Designing a nanobody against a Penicillium phosphotransferase domain

This site poses a problem of mixed chemistry: greasy helical side chains lie beside polar loops and charged groups, and a binder has to cover the former without stranding the latter away from water. The target is an aminoglycoside phosphotransferase domain-containing protein from Penicillium, possibly just one domain of it. All structures and binding effects described here are computed, and none is measured.

Target sequence: MTKFSSIAENLPDESVREMNFLDSSFFKEPSKSLPTPAQVRALSTDIHANPQPQPVVFEECEVFVKFGPYVTVAEAQCLWMIKRTFGNEIPVPEIFGWRVDEENYVFLYMELIQGQTLQDGWNELDS

Starting nanobody (VHH): DVQLVESGGGLVQPGGSLRLSCAASESGFWKYAVAWYRQGPGEQRELVAVIFGDGITLYADSVKGRFTISRDNAKNMVYLLMSNLRPEDTAVYYCNRILGGPWGQGTQVTVSS

Backbone model:
């Protein structure tokens, strides 16, 4: 099986509303769970007043959460494919999973990158 | 602020070709990895292709061999050359940095006989 065939056949199912990438570094400890959409929204401004909210950082578990009405699961699939294809050769955040809440807002959970050598990818997280 | 603007869409017959453009207003765009996505009627947005600053590319299986992503760093442009177009390629096409930013308006591609 070629790498392209494997990636295409195994692309994460975009219709799943609660995705955990169980082989990611976050879930090496099986008792861990991602912060809920409610926990994320509690640390941010009302999404109806600001449809492009600032990402939320959970420093304790080292998770960065990007969310909002314009966020898509396709972005998570992109990060997943890159990491699976290139590992650490390309400095992008590892994606841990996603959630789609009752209002169909998308929450992307990824590696928090801080205190490292400056990289171009770091600048792309500034939103 | 980096703004990305899609253009080049239109109406094309099956089997035809079309080149989409993704333009940035700021210098330094060449260092960002950029992805093309598309969203068909009633569908979720889906990944199409990725190009990295060094020119490495990735393609979704559905477009591999038919679409080519490329970049011209001197012009701050990323392109998507679409060949052998099919009706199922009909969608609004968007470009964005892989780590996200505001979505543009997109550019409509319609493949119809």
């Amino acid at each position: 099986m070629t790498k392209f065939s494997s990636i295409a056949e195994n692309l994460p199912d975009e219709s799943v509303r609660e995705m955990n990438f169980l082989d990611s570094s976050f879930f090496k400890e099986p008792s861990k769970s991602l912060p809920t959409p409610a926990q994320v929204r509690a640390l941010s401004t009302d999404i109806h007043a600001n449809p492009q909210p600032q990402p939320v950082v959970f420093e304790e578990c080292e998770v960065f959460v990007k969310f909002g009405p314009y966020v898509t699961v396709a972005e998570a699939q992109c990060l997943w494919m890159i990491k699976r294809t290139f590992g650490n050769e390309i400095p992008v955040p590892e994606i841990f999973g996603w959630r789609v809440d009752e209002e169909n807002y998308v929450f992307l959970y990824m590696e928090l990158i801080q205190g490292q050598t400056l990289q171009d990818g770091w600048n792309e997280l500034d939103s | 602020d980096v703004q990305l603007v899609e253009s080049g869409g239109g109406l094309v017959q099956p089997g035809g070709s079309l080149r989409l453009s993704c333009a940035a207003s700021e210098s330094g765009f060449w260092k960002y990895a950029v992805a093309w996505y598309r969203q068909g009627p009633g569908e979720q947005r889906e990944l199409v292709a990725v190009i990295f600053g060094d020119g490495i590319t990735l393609y979704a299986d559905s477009v591999k061999g038919r679409f080519t992503i490329s970049r011209d760093n001197a012009k701050n442009m990323v392109y998507l050359l679409m060949s052998n177009l099919r009706p199922e390629d009909t969608a609004v096409y968007y470009c964005n940095r892989i780590l996200g930013g505001p979505w543009g308006q997109g550019t409509q591609v319609t493949v119809s006989s």

Numbering runs sequentially along each chain, without an antibody scheme. Mutations are always in the nanobody, whose binding loops are CDR1, CDR2 and CDR3. Each variant is built on and compared with the baseline, the best design so far.

Q: Tyr32 in CDR1 grazes target Asn123, and Gly100 in CDR3 grazes target Lys66 and Glu75. What do Tyr32→Gly and Gly100→Glu do together?

A: Predicted binding is much weaker, and neither mutation is kept. The variant has no reliable pose, so its contacts are unknown. Losing an aromatic ring or putting a charged side chain on a flexible glycine could each be responsible.

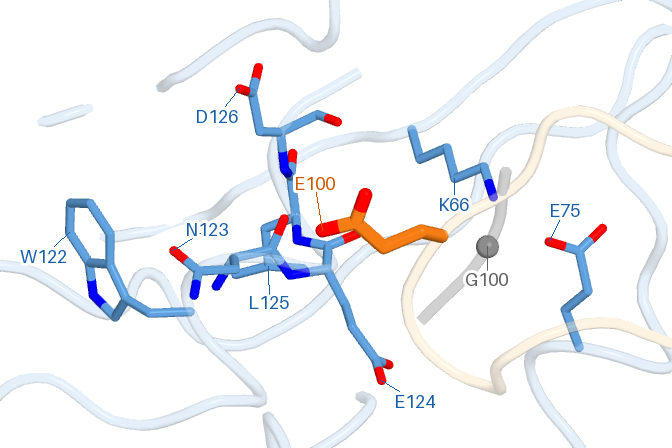
Gly100→Glu is overlaid on the baseline pose, with the old residue gray, the new side chain orange and target residues, including Lys66, Glu75 and Asn123, blue. The close-ups each come from a single predicted structure, whose polar contacts are dashed; only those that persist from model to model count as bonds in the text.

Q: What if Tyr32→Gly comes alone, removing the ring that brushes target Asn123?

A: Again predicted binding is much weaker, with no dependable pose, and the baseline stays. So light a contact hardly explains the loss. The tyrosine may support the shape of CDR1, which glycine would loosen.

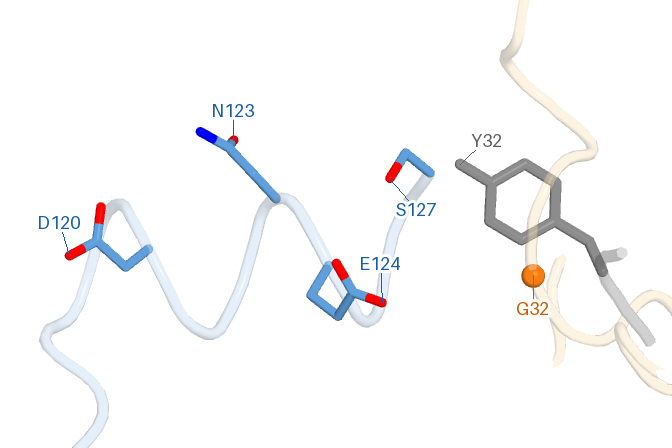
Tyr32→Gly is shown with target Asp120, Asn123, Glu124 and Ser127.

Q: Ile98 in CDR3 rests against Cys78 and Ile82 on a target helix. How does Ile98→Leu fare?

A: The variant has weaker predicted binding and cannot be placed reliably, so isoleucine stays. The two residues match in size and greasiness but branch at different atoms, which suggests that shape matters against this helix.

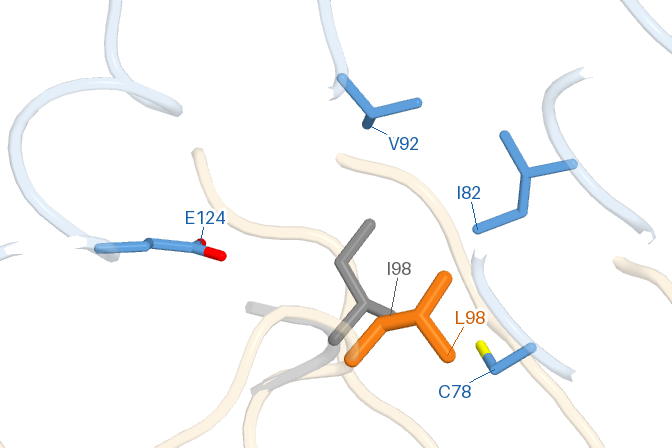
Ile98→Leu is overlaid on the baseline pose beside target Cys78, Ile82, Val92 and Glu124.

Q: Ile56 in CDR2 lies against target Phe86, while Gly100 just reaches target Lys66 and Glu75. What follows from Ile56→Thr with Gly100→Ile?

A: Predicted binding is weaker, and both are dropped. No trustworthy pose emerges. A branched side chain at position 100 might crowd or stiffen CDR3, but its effect cannot be separated from that of the threonine.

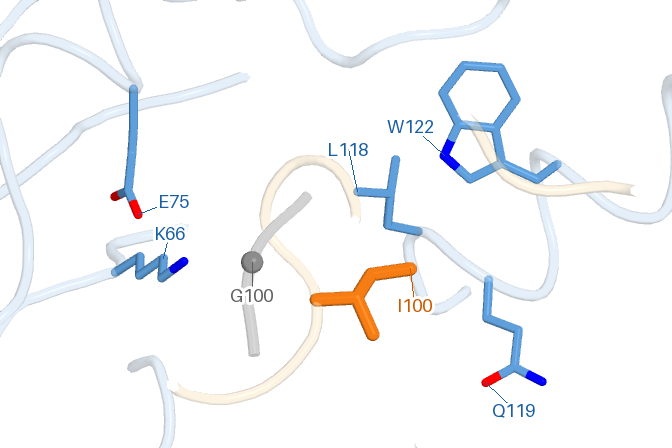
Gly100→Ile is shown with target Lys66, Glu75, Leu118, Gln119 and Trp122.

Q: Ile56→Asp puts a short acidic side chain in place of the hydrocarbon touching target Phe86. What is the result?

A: Predicted binding is much stronger, and this variant becomes the baseline. Asp56 still lies against target Phe86, so that contact does not explain the gain. Perhaps a smaller, less greasy residue suits a partly exposed position and lets CDR2 settle better.

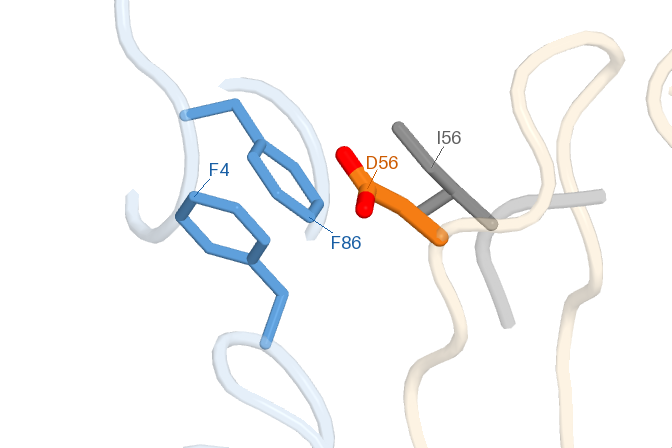
Ile56→Asp is shown with target Phe4 and Phe86.

Q: In this baseline, Tyr59 of CDR2 forms backbone-to-backbone hydrogen bonds with target Ser5 and Ile7. What does Tyr59→Gln do?

A: It leaves predicted binding about the same and is not adopted. Gln59 only skims target Ser5, Ser6 and Ile7. Apparently neither the ring nor those hydrogen bonds are essential in this setting.

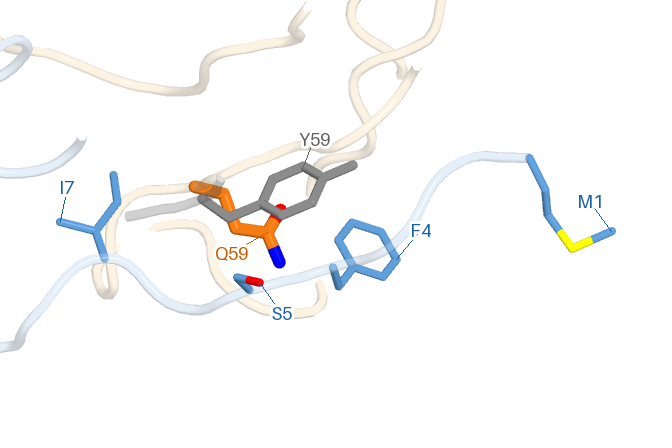
Tyr59→Gln is shown with target Met1, Phe4, Ser5 and Ile7.

Q: The backbone of Thr57 in CDR2 hydrogen-bonds to that of target Ser5, and the backbone of Gly100 bonds to target Lys66. What happens with Thr57→Pro and Gly100→Asp?

A: The pair makes predicted binding weaker and is set aside. Pro57 has no lasting target contact, and Asp100 only brushes target Lys66, Glu75 and Gln119. Asp56 also leaves target Phe86, and Tyr59 loses its bonds to target Ser5 and Ile7. Proline restricts the backbone and lacks an amide hydrogen, so it plausibly disturbs this stretch of CDR2, though the aspartate may contribute.

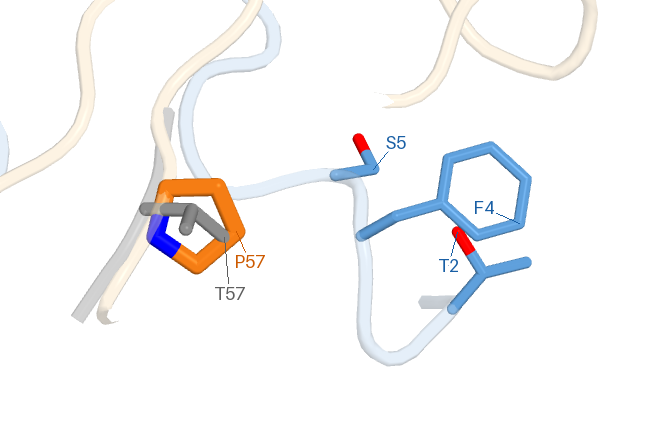
Thr57→Pro is shown with target Thr2, Phe4 and Ser5.

Q: Thr57 pairs with the backbone of target Ser5, and Leu99 in CDR3 nestles against target Leu79, Pro93 and Met110. How do Thr57→Ile and Leu99→Asn fare?

A: Much weaker predicted binding rules them out, and the pose is uncertain. A polar amide would be poorly matched to the leucine's nonpolar neighbours. That is a likely cause, although the mutation at 57 could also matter.

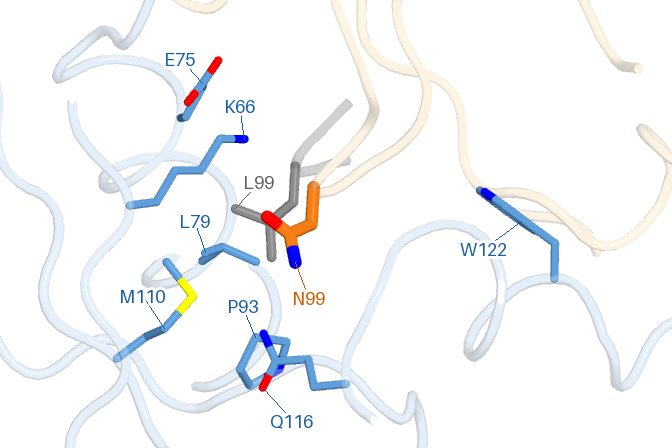
Leu99→Asn is shown with target residues including Leu79, Pro93 and Met110.

Q: Asp54 in CDR2 makes no consistent contact with the target. What does Asp54→Tyr bring?

A: Predicted binding becomes much weaker, with no reliable placement, so aspartate remains. Direct contacts offer no explanation. Aspartate between glycines often stabilizes a turn, and a large ring may serve that role poorly.

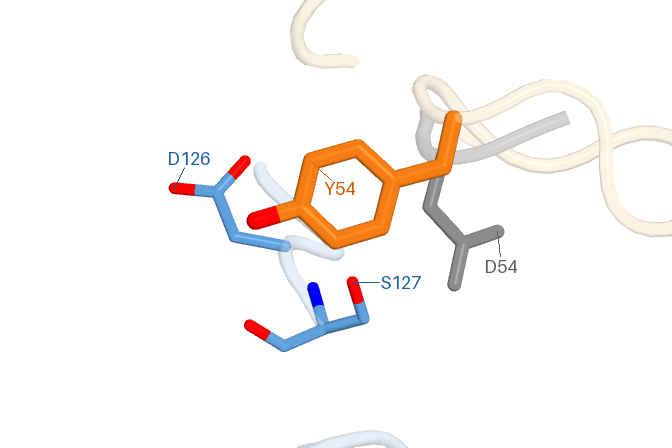
Asp54→Tyr is overlaid on the baseline pose with target Asp126 and Ser127.

Q: Tyr59 bonds through its backbone to target Ser5 and Ile7, and Leu99 touches target Leu79, Pro93 and Met110. What comes of Tyr59→Asn with Leu99→Phe?

A: This variant is discarded, with much weaker predicted binding and no settled pose. Because position 59 tolerates glutamine, a similar amide, suspicion falls on the phenylalanine, which may be too large or rigid for the leucine's place. The pairing leaves that unproven.

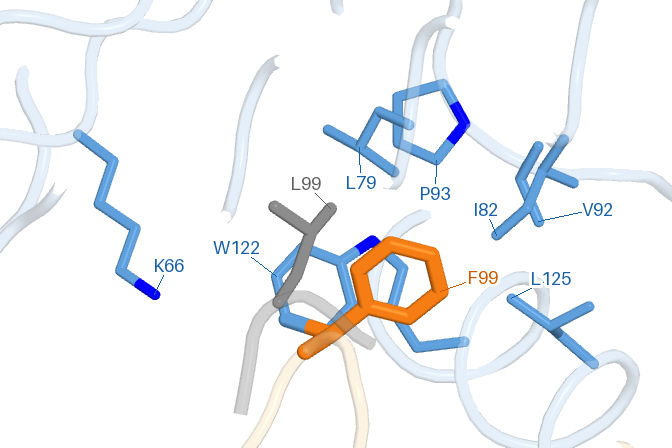
Leu99→Phe is shown with target residues including Leu79, Ile82, Val92 and Pro93.

Q: Ala33 in CDR1 makes glancing contact with target Asn123. What is the effect of Ala33→Thr?

A: Predicted binding is weaker, and the baseline holds. Thr33 grazes target Leu125, while Asp56 loses target Phe86 and Tyr59 loses its backbone bonds to target Ser5 and Ile7. The hydroxyl may be poorly accommodated, shifting how the neighbouring CDR2 meets the target.

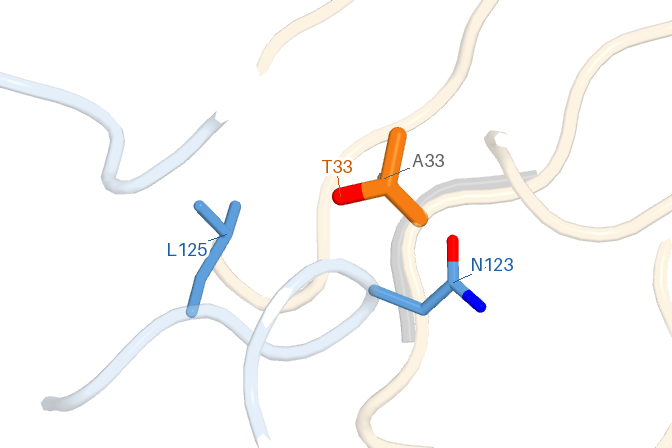
Ala33→Thr is shown with target Asn123 and Leu125.

Q: Leu58 in CDR2 sits against target Ile7, Met81, Ile82, Thr85 and Phe86, and Pro102 in CDR3 against target Gln52. What do Leu58→Ile and Pro102→Val do?

A: They give much weaker predicted binding and are not kept. Without a dependable pose, the cause stays open. Altered branching could spoil the fit at 58, or losing proline could relax the end of CDR3.

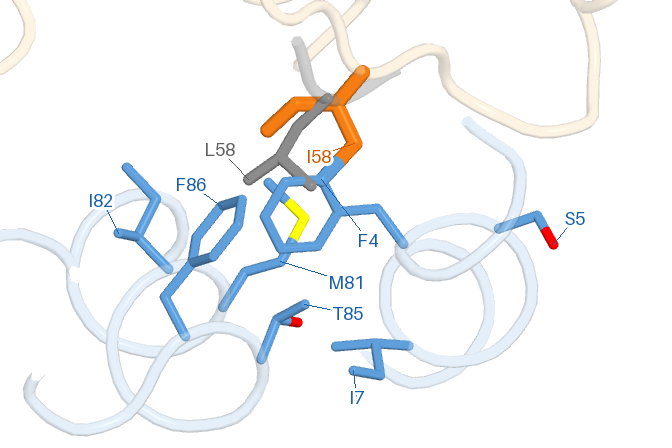
Leu58→Ile is shown with target residues including Ile7, Met81, Ile82, Thr85 and Phe86.

Q: Ala33 lightly touches target Asn123, and Phe52 in CDR2 covers target Ile82, Phe86 and Ile90. How do Ala33→Ile and Phe52→Leu fare together?

A: Predicted binding is stronger, and both join Asp56 in the baseline. Ile33 just reaches target Ile82, Ile90 and Val92, while Leu52 retains target Phe86 and Ile90. Nanobody Val50 gains contact with target Cys78 and Ile82, and Ile98 with target Leu79. Enlarging one nonpolar residue while shrinking another may seat the helix more snugly. Unlike threonine, isoleucine brings no hydroxyl to position 33, but neither mutation can be credited alone.

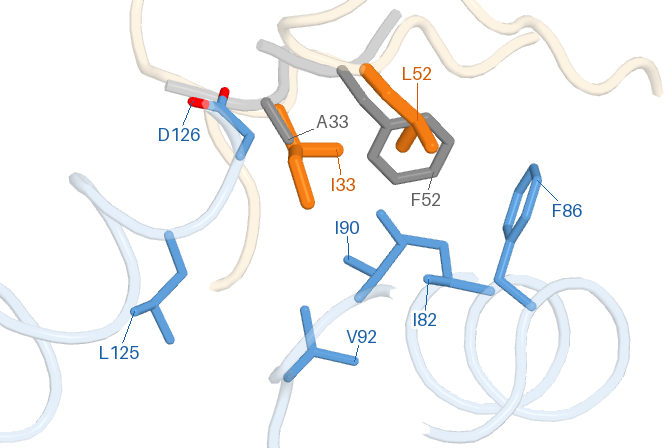
Phe52→Leu and Ala33→Ile are shown with target residues including Ile82, Phe86, Ile90 and Val92.

Q: Gly53 in CDR2 has no persistent target contact. What does Gly53→Pro change?

A: Predicted binding is essentially unchanged, so glycine stays. Pro53 brushes target Leu125, and Ile98 gains contact with target Ile82. Meanwhile Thr57 loses a hydrogen bond to the backbone of target Lys3, and Tyr59 leaves target Phe4. These gains and losses may offset each other.

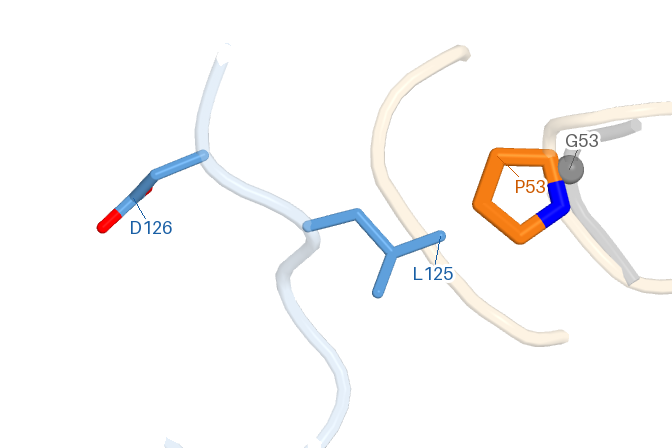
Gly53→Pro is shown with target Leu125 and Asp126.

Q: Asp56 now touches target Lys3 and Phe86, and Leu58 lies on target Met81, Ile82, Thr85 and Phe86. What follows from Asp56→Ala with Leu58→Ile?

A: Predicted binding stays about level, and the baseline is retained. Ala56 keeps only target Phe86, Ile58 keeps the leucine's partners, and Ile98 gains target Ile82. This suggests that the earlier gain at 56 owes more to removing isoleucine than to adding charge. It also points toward Pro102→Val as the trouble in the earlier Leu58→Ile variant, although the baselines differ.

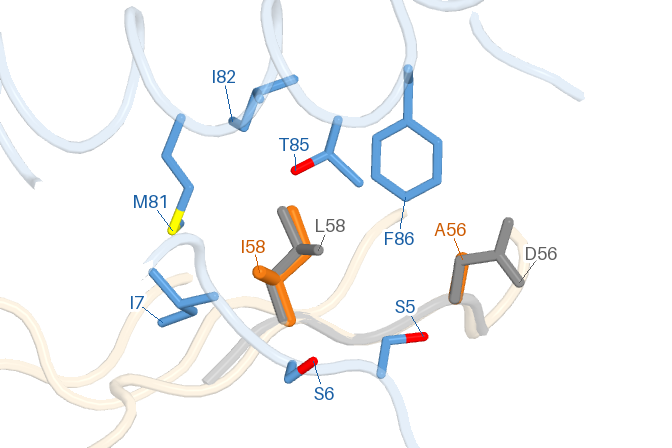
Leu58→Ile and Asp56→Ala are shown with target residues including Met81, Ile82, Thr85 and Phe86.

Q: Leu52 contacts target Phe86 and Ile90, while Tyr59 leans on target Phe4 and bonds to the backbone of target Ile7. What do Leu52→Ile and Tyr59→Trp do?

A: There is no clear change in predicted binding, and neither is carried forward. Ile52 keeps the same partners, and Trp59 touches target Phe4 without the backbone bond. Nanobody Gln44 and Thr57 lose hydrogen bonds to the backbones of target Glu14 and Lys3, respectively. The preserved nonpolar contacts may matter more than these bonds.

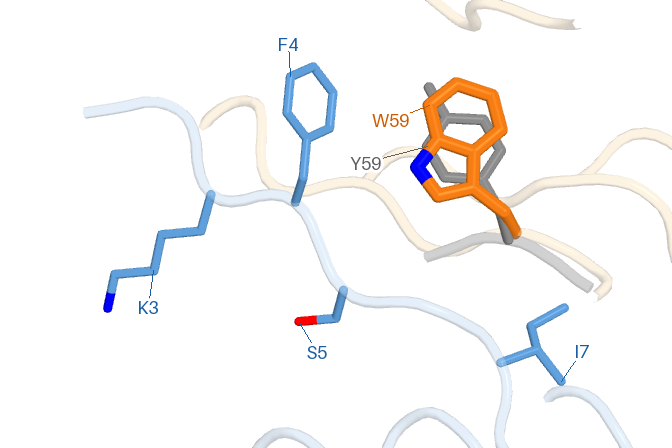
Tyr59→Trp is shown with target Lys3, Phe4, Ser5 and Ile7.

The best design overall carries Ala33→Ile, Phe52→Leu and Ile56→Asp, and its predicted binding is much stronger than that of the starting nanobody.

Final sequence: DVQLVESGGGLVQPGGSLRLSCAASESGFWKYIVAWYRQGPGEQRELVAVILGDGDTLYADSVKGRFTISRDNAKNMVYLLMSNLRPEDTAVYYCNRILGGPWGQGTQVTVSS

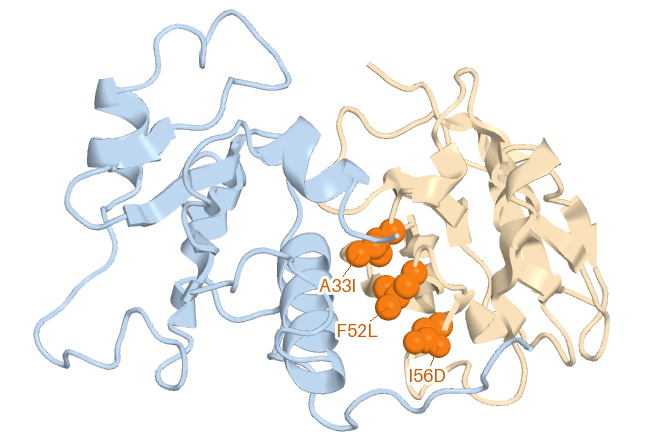
The whole final complex shows the target in pale blue and the nanobody in pale orange, with side chains that differ from the start as orange spheres.

The predictions favor a closely fitted nonpolar surface over the target helix that includes Cys78 through Phe86. Nanobody Leu47, Val50, Leu52, Leu58, Ile98 and Leu99 supply it, with framework Tyr37 and Trp103 alongside. Isoleucine is preferred to leucine at 98, and Ile33 with Leu52 is favored as a pair. Positions 52 and 58 appear to accept either isomer in the final setting, and 56 does best with a small residue such as aspartate or, apparently, alanine.

Around that core, the nanobody backbone at 57 and 59 bonds to the target's N-terminal loop, and at Gly100 to target Lys66, though position 59 tolerates glutamine or tryptophan. The predictions favor keeping Tyr32 and Asp54 despite their sparse contacts, and avoiding threonine at 33. More tentatively, since the evidence comes from paired mutations, they argue against polar or aromatic residues at 99 and against replacing Thr57, Gly100 or Pro102.